The binder covers a largely helical surface of a DUF3572 domain-containing protein from Hyphomicrobiales, where nonpolar side chains lie alongside acidic ones. All structures and effects described here are computed predictions, plausible but untested by experiment.

Target sequence: MRSSKPLSTQQAAREVSLGALSYLAVDPERIGPFLAESGLSPADLRGAIGSSAFHVALLDYMINRQDLLVAYADEAEIEPGHVVAAREILAHADIGEE

Starting antibody Fv: VH: QVQLQESGPGLVKPSETLSLTCTVSGFKVSRNDRHWVRQAPGKGLEWLGVIKKDGSTYYNTPFTSRLTISVDTSKNQFSLKLSSVTAADTAVYYCAREHVAYFDHWGQGTLVTVSS VL: EIVLTQSPDFQSVTPKEKVTITCRASQSSNYIWHWYQQKPDQSPKLLIKHDPYPESGIPSRFSGSGSGTDFTLTINSLEAEDAATYYCQQSGRNTVTFGQGTKLEIK

Co-folded model of the target and the binder:
Amino acid sequence: MRSSKPLSTQQAAREVSLGALSYLAVDPERIGPFLAESGLSPADLRGAIGSSAFHVALLDYMINRQDLLVAYADEAEIEPGHVVAAREILAHADIGEE
Amino acid sequence: QVQLQESGPGLVKPSETLSLTCTVSGFKVSRNDRHWVRQAPGKGLEWLGVIKKDGSTYYNTPFTSRLTISVDTSKNQFSLKLSSVTAADTAVYYCAREHVAYFDHWGQGTLVTVSS
Amino acid sequence: EIVLTQSPDFQSVTPKEKVTITCRASQSSNYIWHWYQQKPDQSPKLLIKHDPYPESGIPSRFSGSGSGTDFTLTINSLEAEDAATYYCQQSGRNTVTFGQGTKLEIK
């Protein structure tokens, strides 16, 4: 029986961001404004998912829109502050300080 | 501790209505979109439909005239009715909970056989 | 309407080999996909969300990746217990689509 690796704090934060992406992507009215603001085409999303910078930008987009942040957090059954914490974890890991 | 459990008759006669109930525990039935999925013997998964958190329903195209999904929040249950069944409706029926675009929990499934 | 086509439909595999299963979407308008494992007489189990890392409790030999309209599940070193049927899934706002399934059997 093989066990999976324990999730890291960075992995948990990345899962919050991927959930946010999924929340946007199921609905053209949600994902469209994000793509427009970020300058990404729909095709660019798949290549960007591996980047911490992408996930920080995505979570910043969500955080700057309180109604979207609250709606996603409710859907994901997490506190809105959890989304903010995930953004901070991903931002610090990306630039290697602290 | 989240659980879903299908219940209902295992045998239904052709032309009658197949009726199943999914009883949920560990979460309020109204908190998530709730789905029915079936699998004919030896075949793949076939999505039937959803009842959304707001109570609206959406059905896979082949089933729009025959399928009804409903919820009873006081019993923490949601239900499936499929009318005018034929042998082609023989399958294992699953209820499932959606969490942000994926199914994180499934019932164990219940076999429904349509036969005279 | 999105159709998900998996390849292959069936594969007989040897333990410790690398196995790759591909799911192709008929159009690129929906970027959300997931992978499920179903063993005989069991309900499906979530294996991989959109992320290349497997769900909690799933062995690290499973991974996912995507490019264009193609999405891939990889089993890096196959174990005997991985004999199962695998399904990809996509969701839209009010819809869900499954691939037709890929059955892996041990030689």

Numbering is sequential along each chain. HC and LC mark the binder's heavy and light chains, and residues without a chain label belong to the target. Each variant derives from the parent sequence, the best design up to that point.

## Variant 1: LC R93M

LC Arg93, in CDR-L3, forms a salt bridge with Asp27 and a backbone hydrogen bond with Val26. With R93M, predicted affinity is higher than that of the starting design. Methionine keeps the backbone bond and rests against Pro28, while the binder shifts and HC Val100 gains contacts with Gly19 and Glu75. This reseating may outweigh the salt bridges lost to Asp27 and Asp74. The substitution is carried forward.

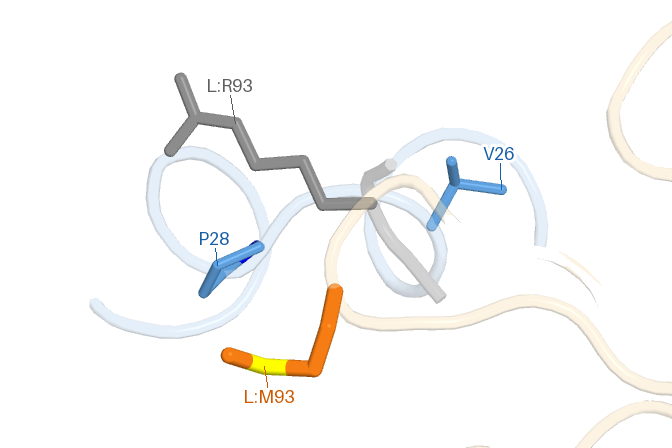
LC R93M beside Val26 and Pro28, with the earlier binder superposed on the new pose, the old side chain gray, the new one orange and target residues blue. Each close-up shows one of several predicted models, with close polar atoms joined by dashes; the discussion ignores those that don't recur across predictions.

## Variant 2: HC V100T + LC Y31A + LC I32L

HC Val100 contacts Gly19, Tyr23, Glu75 and Ala76, LC Tyr31 grazes Arg46, and LC Ile32 meets Leu21 and Ser22. Together, the substitutions are predicted to reduce affinity greatly. Leucine preserves its contacts, alanine makes no stable ones, and threonine loses Tyr23, Glu75 and Ala76. A hydroxyl may suit the valine site poorly, although its effect is not isolated.

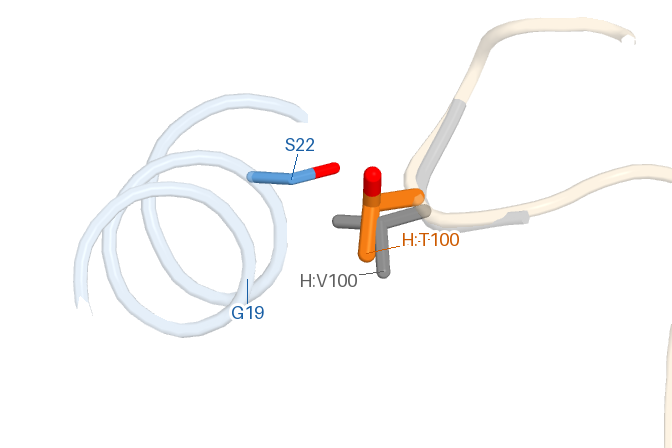
HC V100T with Gly19 and Ser22, the parent superposed on the new pose.

## Variant 3: HC R97N + LC N30I

HC Arg97 and LC Asn30 make marginal contact with Glu77 and Ala25, respectively. Set against the parent sequence, this variant shows inferior modelled binding. Isoleucine reaches Ala25, Ile31, Pro42 and Leu45, but HC Asn97 has no stable partner, and light-chain contacts with Leu18 and Arg46 are lost. These losses may outweigh the added packing.

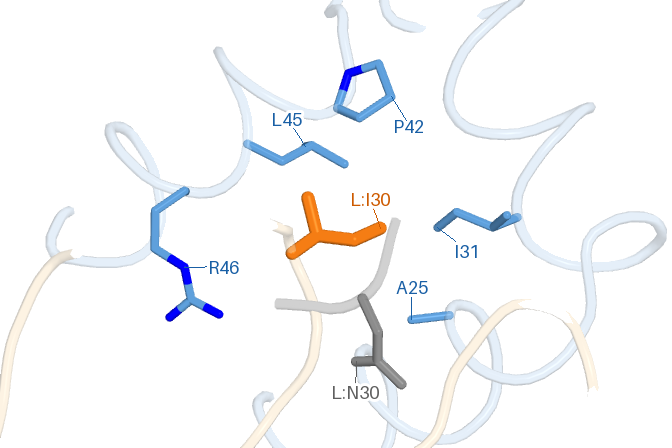
LC N30I among Ala25, Ile31, Pro42 and Leu45.

## Variant 4: HC N32R + LC Y53I

HC Asn32, in CDR-H1, has no stable target contact, and LC Tyr53, in CDR-L2, lies against Leu18. The pair of substitutions improves predicted binding. Arginine forms salt bridges with Asp74 and Glu77 and hydrogen bonds to the backbone of Asp74 and Glu75, while isoleucine contacts Glu15 and Leu18. HC Arg97 also pairs with Glu77. Charge complementarity probably contributes, though either substitution could help. Both are retained.

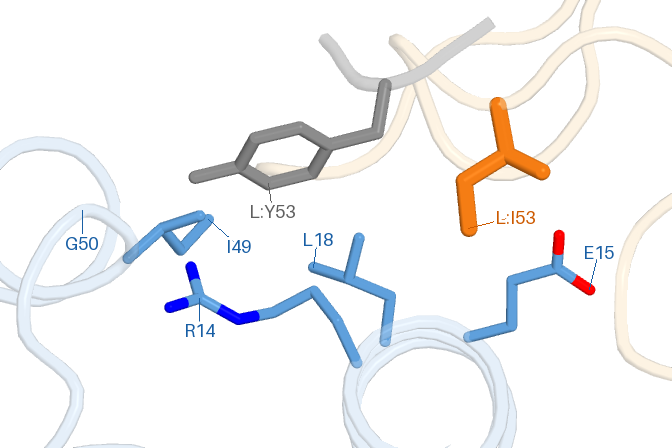
LC Y53I near Glu15, Leu18 and Ile49.

## Variant 5: HC V100W

HC Val100, in CDR-H3, now sits among Gly19, Tyr23, Tyr72, Glu75 and Ala76. For V100W, computed affinity is far lower than that of the parent sequence. Tryptophan exchanges Tyr23 for Ser22, the backbone hydrogen bond moves from Glu75 to Ser22, and the binder shifts. The indole is probably too bulky to fit as valine does.

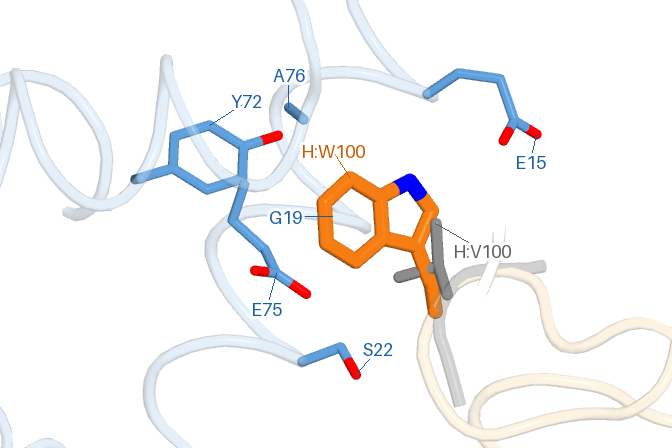
HC V100W with Gly19, Ser22, Tyr72, Glu75 and Ala76, the parent superposed on the new pose.

## Variant 6: LC S28V + LC I32L + LC M93N

LC Ser28 lacks a stable contact, LC Ile32 touches Leu21 and Ser22, and LC Met93 engages Val26 and Pro28. The substitutions are predicted to enhance affinity. Valine reaches Ala43, leucine and LC Pro52 gain contact with Leu18, and asparagine keeps the contacts of methionine. Broader nonpolar packing is a plausible cause, with no single substitution isolated. All three enter the parent sequence.

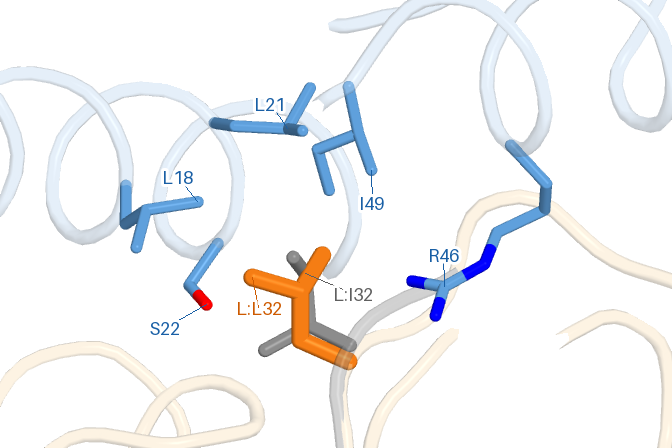
LC I32L beside Leu18, Leu21 and Ser22.

## Variant 7: LC N94R

LC Asn94, in CDR-L3, bonds to the Val26 backbone and rests against Asp27. Compared with the parent sequence, N94R is inferior in modelled binding. Arginine keeps the backbone bond and adds salt bridges to Asp27 and Glu29, but HC Arg32 loses its bond to Glu75 and HC Ala101 leaves Ser22. Surface ion pairs compete with water and may not repay these losses.

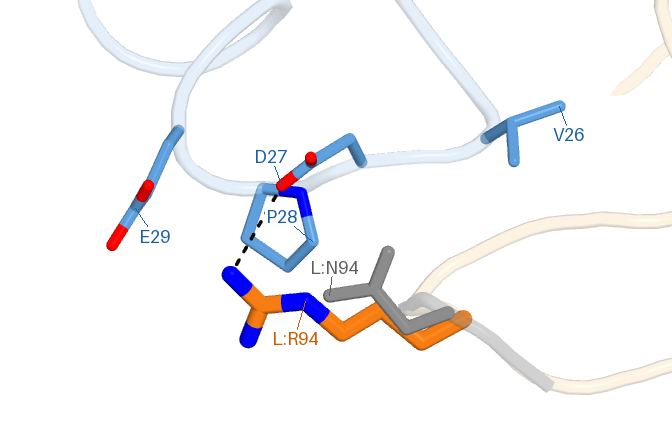
LC N94R with Val26, Asp27, Pro28 and Glu29.

## Variant 8: HC A101Y + LC N30F + LC H34S

HC Ala101 contacts Ser22, which LC His34 only brushes, and LC Asn30 lies against Pro42 and Leu45. This combination severely impairs predicted binding. Tyrosine adds Tyr23, Val26 and a hydrogen bond to Arg30, phenylalanine adds Leu35, and serine makes no stable contact. HC Arg32 loses its bonds to Asp74 and Glu75, suggesting that the added bulk disturbs the fit at the acidic patch.

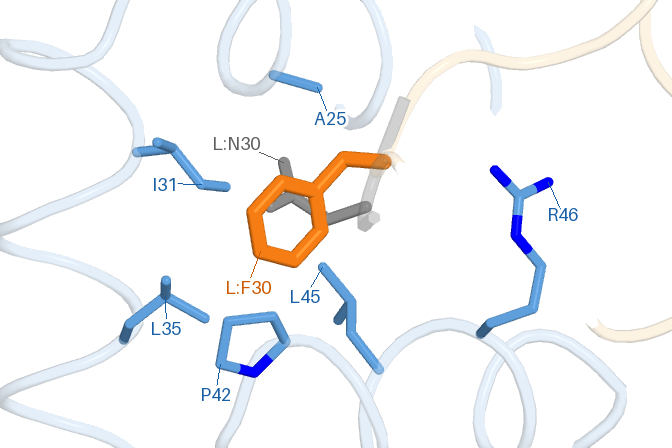
LC N30F near Leu35, Pro42 and Leu45.

## Variant 9: HC R32K

HC Arg32 pairs with Asp74 and Glu77 and bonds to the backbone of Asp74 and Glu75. With R32K, predicted affinity is similar to that of the parent sequence. Lysine keeps only the Glu77 salt bridge and the Glu75 hydrogen bond, so positive charge may matter more than the full arginine network. The parent keeps arginine.

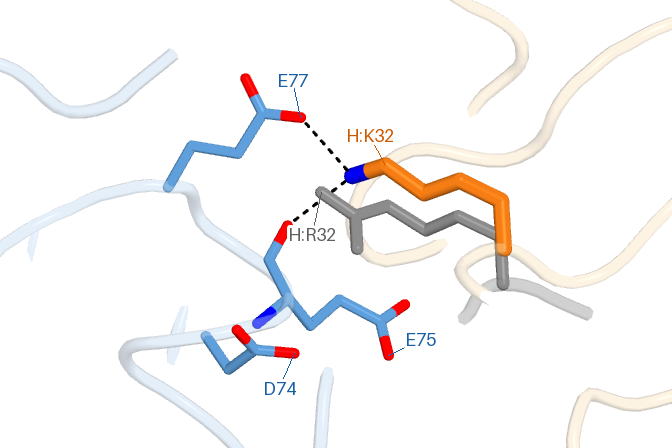
HC R32K with Asp74, Glu75 and Glu77.

## Variant 10: HC H99V + LC S29G

HC His99 lies against Ala76 and Glu77, while LC Ser29 skims Pro42 and Arg46. The substitutions are expected to reduce affinity. Valine only grazes Glu75 and glycine Pro42, and the salt bridges from HC Arg32 to Asp74 and HC Arg97 to Glu77 disappear. Histidine may help seat the heavy chain, although added flexibility from glycine could also contribute.

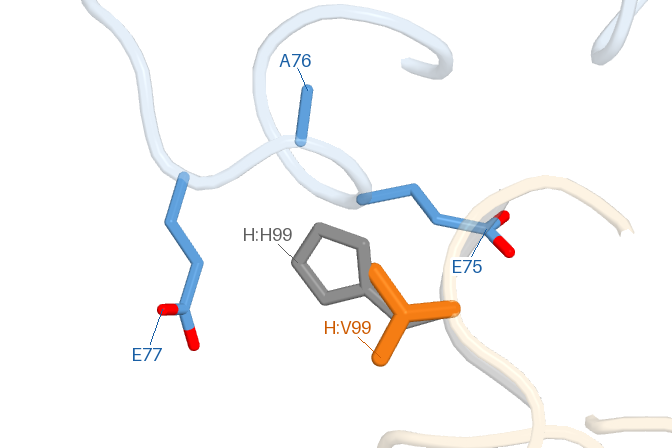
HC H99V beside Glu75, Ala76 and Glu77.

## Variant 11: LC H34Y + LC N93I

LC His34 lightly touches Ser22, and LC Asn93 engages the Val26 backbone and Pro28. Against the parent sequence, modelled binding of this variant is far inferior. Tyrosine gains a hydrogen bond to Ser22, and isoleucine trades Pro28 for Asp27. HC Arg31 and HC Arg32 both lose their salt bridges to Asp74, so the cost may arise away from the substituted sites.

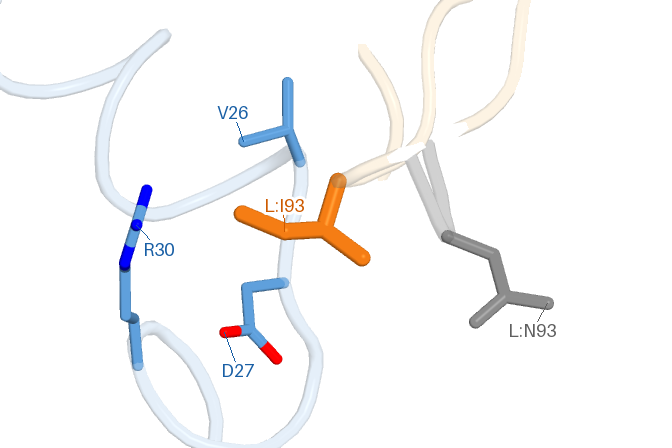
LC N93I with Val26, Asp27 and Arg30, the parent superposed on the new pose.

## Variant 12: HC R32D

HC Arg32 engages the acidic patch of Asp74, Glu75 and Glu77. R32D sharply impairs predicted binding. Aspartate makes no stable target contact and is probably repelled by the carboxylates. Together with the neutral lysine result, this points to a preference for positive charge here.

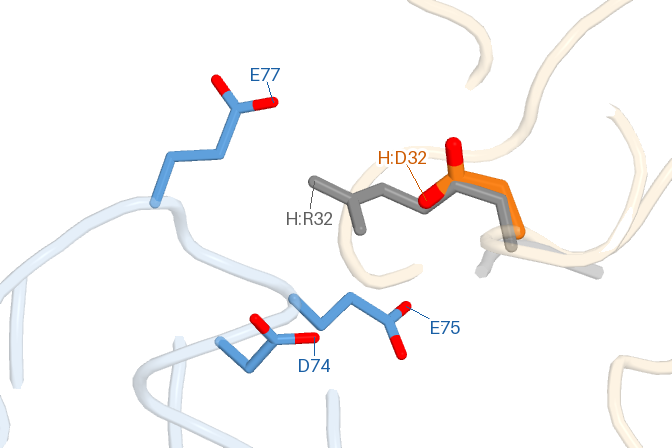
HC R32D with Asp74, Glu75 and Glu77.

## Variant 13: HC V100N + LC H50S + LC N93I

HC Val100 occupies its site by Tyr23 and Tyr72, LC His50 covers Leu18 and Gly19 and bonds to Ser22, and LC Asn93 meets Val26 and Pro28. The variant's computed affinity is far lower than the parent's. The binder shifts, asparagine retains packing only with Gly19, serine scarcely reaches the target, and isoleucine leaves Pro28 for Asp27. Lost packing at the first two sites is a likely contributor.

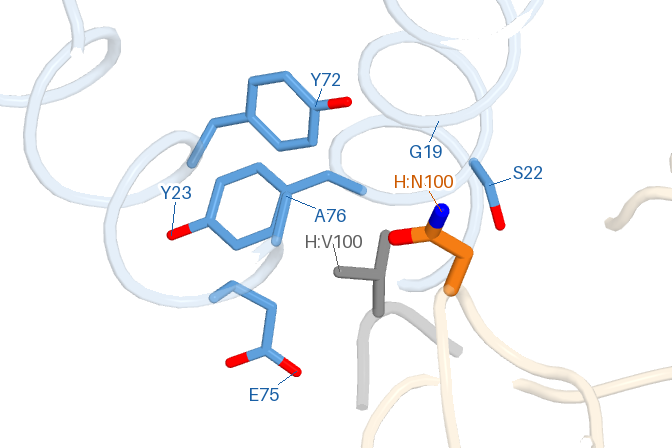
HC V100N among Gly19, Ser22, Tyr23 and Tyr72.

## Variant 14: HC V100N + LC I53K

HC Val100 contacts Gly19, Tyr23, Tyr72, Glu75 and Ala76, and LC Ile53 rests on Glu15 and Leu18. The substitutions are predicted to reduce affinity greatly. Asparagine keeps only the backbone hydrogen bond to Glu75, and lysine grazes Glu15 without forming a salt bridge. Both sites give up packing, which probably explains the decline.

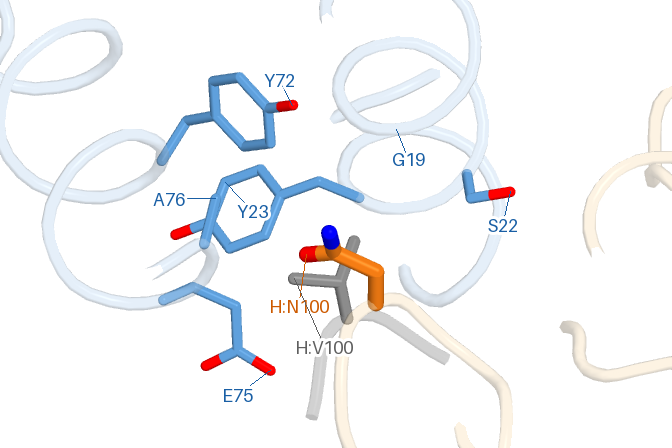
HC V100N near Tyr23, Tyr72, Glu75 and Ala76.

## Variant 15: LC N30R + LC Y31G + LC S91K

LC Asn30 contacts Pro42 and Leu45, LC Tyr31 brushes Ala25 and Arg46, and LC Ser91 skims Ala25 and Val26. Relative to the parent sequence, modelled binding is far inferior. Arginine leaves Pro42 and Leu45 to bond with the Ala25 backbone, glycine stays marginal, and lysine meets Val26. HC Val100 loses its bond to Glu75. Long, charged side chains may fit this mostly nonpolar area poorly, and glycine may loosen CDR-L1.

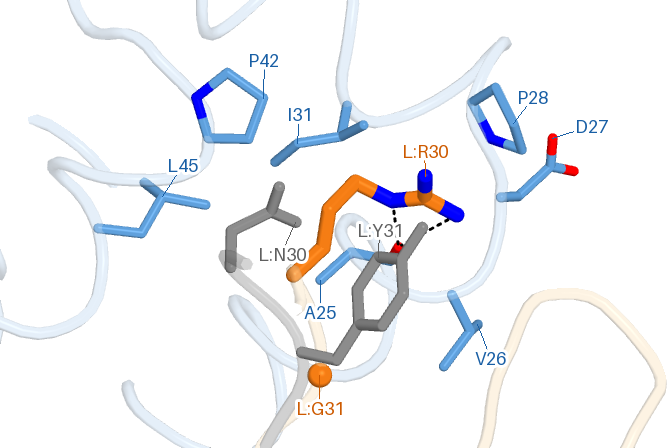
LC N30R + LC Y31G near Ala25, Val26, Pro42 and Leu45.

## Variant 16: HC R32K + LC N30I + LC N93P

HC Arg32 engages the acidic patch, LC Asn30 contacts Pro42 and Leu45, and LC Asn93 bonds to the Val26 backbone. The combination impairs predicted binding. Lysine repeats its earlier contacts and isoleucine again adds Ala25 and Ile31, but proline, which lacks an amide hydrogen, loses the Val26 bond. Because R32K alone is neutral, the light-chain substitutions are the likelier cause.

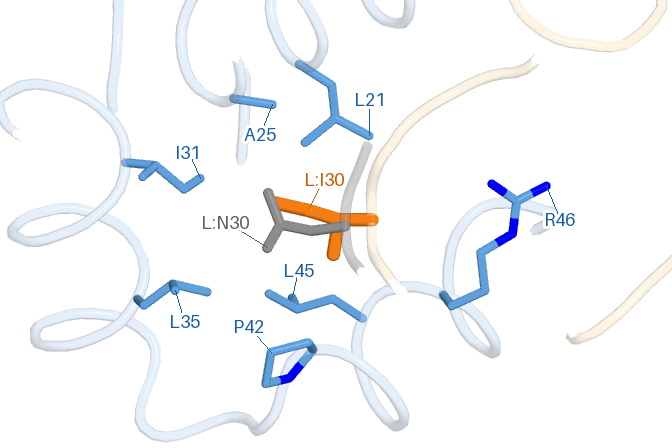
LC N30I with Ala25, Ile31, Pro42 and Leu45.

## Final design and target preferences

Variant 6 is the best design overall, with predicted binding far better than at the start. It carries HC N32R + LC S28V + LC I32L + LC Y53I + LC R93N.

Final sequence: VH: QVQLQESGPGLVKPSETLSLTCTVSGFKVSRRDRHWVRQAPGKGLEWLGVIKKDGSTYYNTPFTSRLTISVDTSKNQFSLKLSSVTAADTAVYYCAREHVAYFDHWGQGTLVTVSS VL: EIVLTQSPDFQSVTPKEKVTITCRASQVSNYLWHWYQQKPDQSPKLLIKHDPIPESGIPSRFSGSGSGTDFTLTINSLEAEDAATYYCQQSGNNTVTFGQGTKLEIK

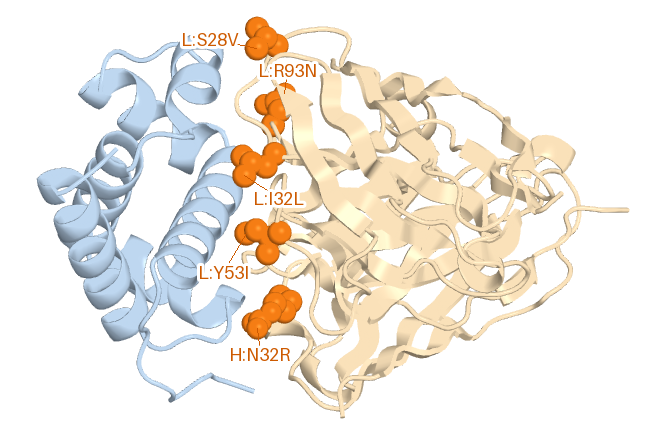
The final complex, with the target pale blue, the binder pale orange and side chains that differ from the start as orange spheres.

The predictions favor a positive side chain, arginine or lysine, at HC position 32, facing Asp74, Glu75 and Glu77 with support from HC Arg31, HC Lys53 and HC Arg97. They also favor a compact nonpolar residue at HC position 100, where every variant that replaces valine fares far worse, although only tryptophan is tested alone. On the less direct evidence of combined substitutions, they favor aliphatic residues at LC positions 28, 32 and 53, covering Ala43, Leu21 and Leu18. The same evidence supports keeping HC His99, LC Asn30, LC His50 and the CDR-L3 backbone bonds to Val26.

The predictions disfavor negative charge at HC position 32, bulk or polarity at HC position 100, and probably proline at LC position 93. Larger side chains at LC positions 30 and 94 add local contacts without improving predicted binding in any variant tried, so a new contact must be weighed against those lost elsewhere in the interface.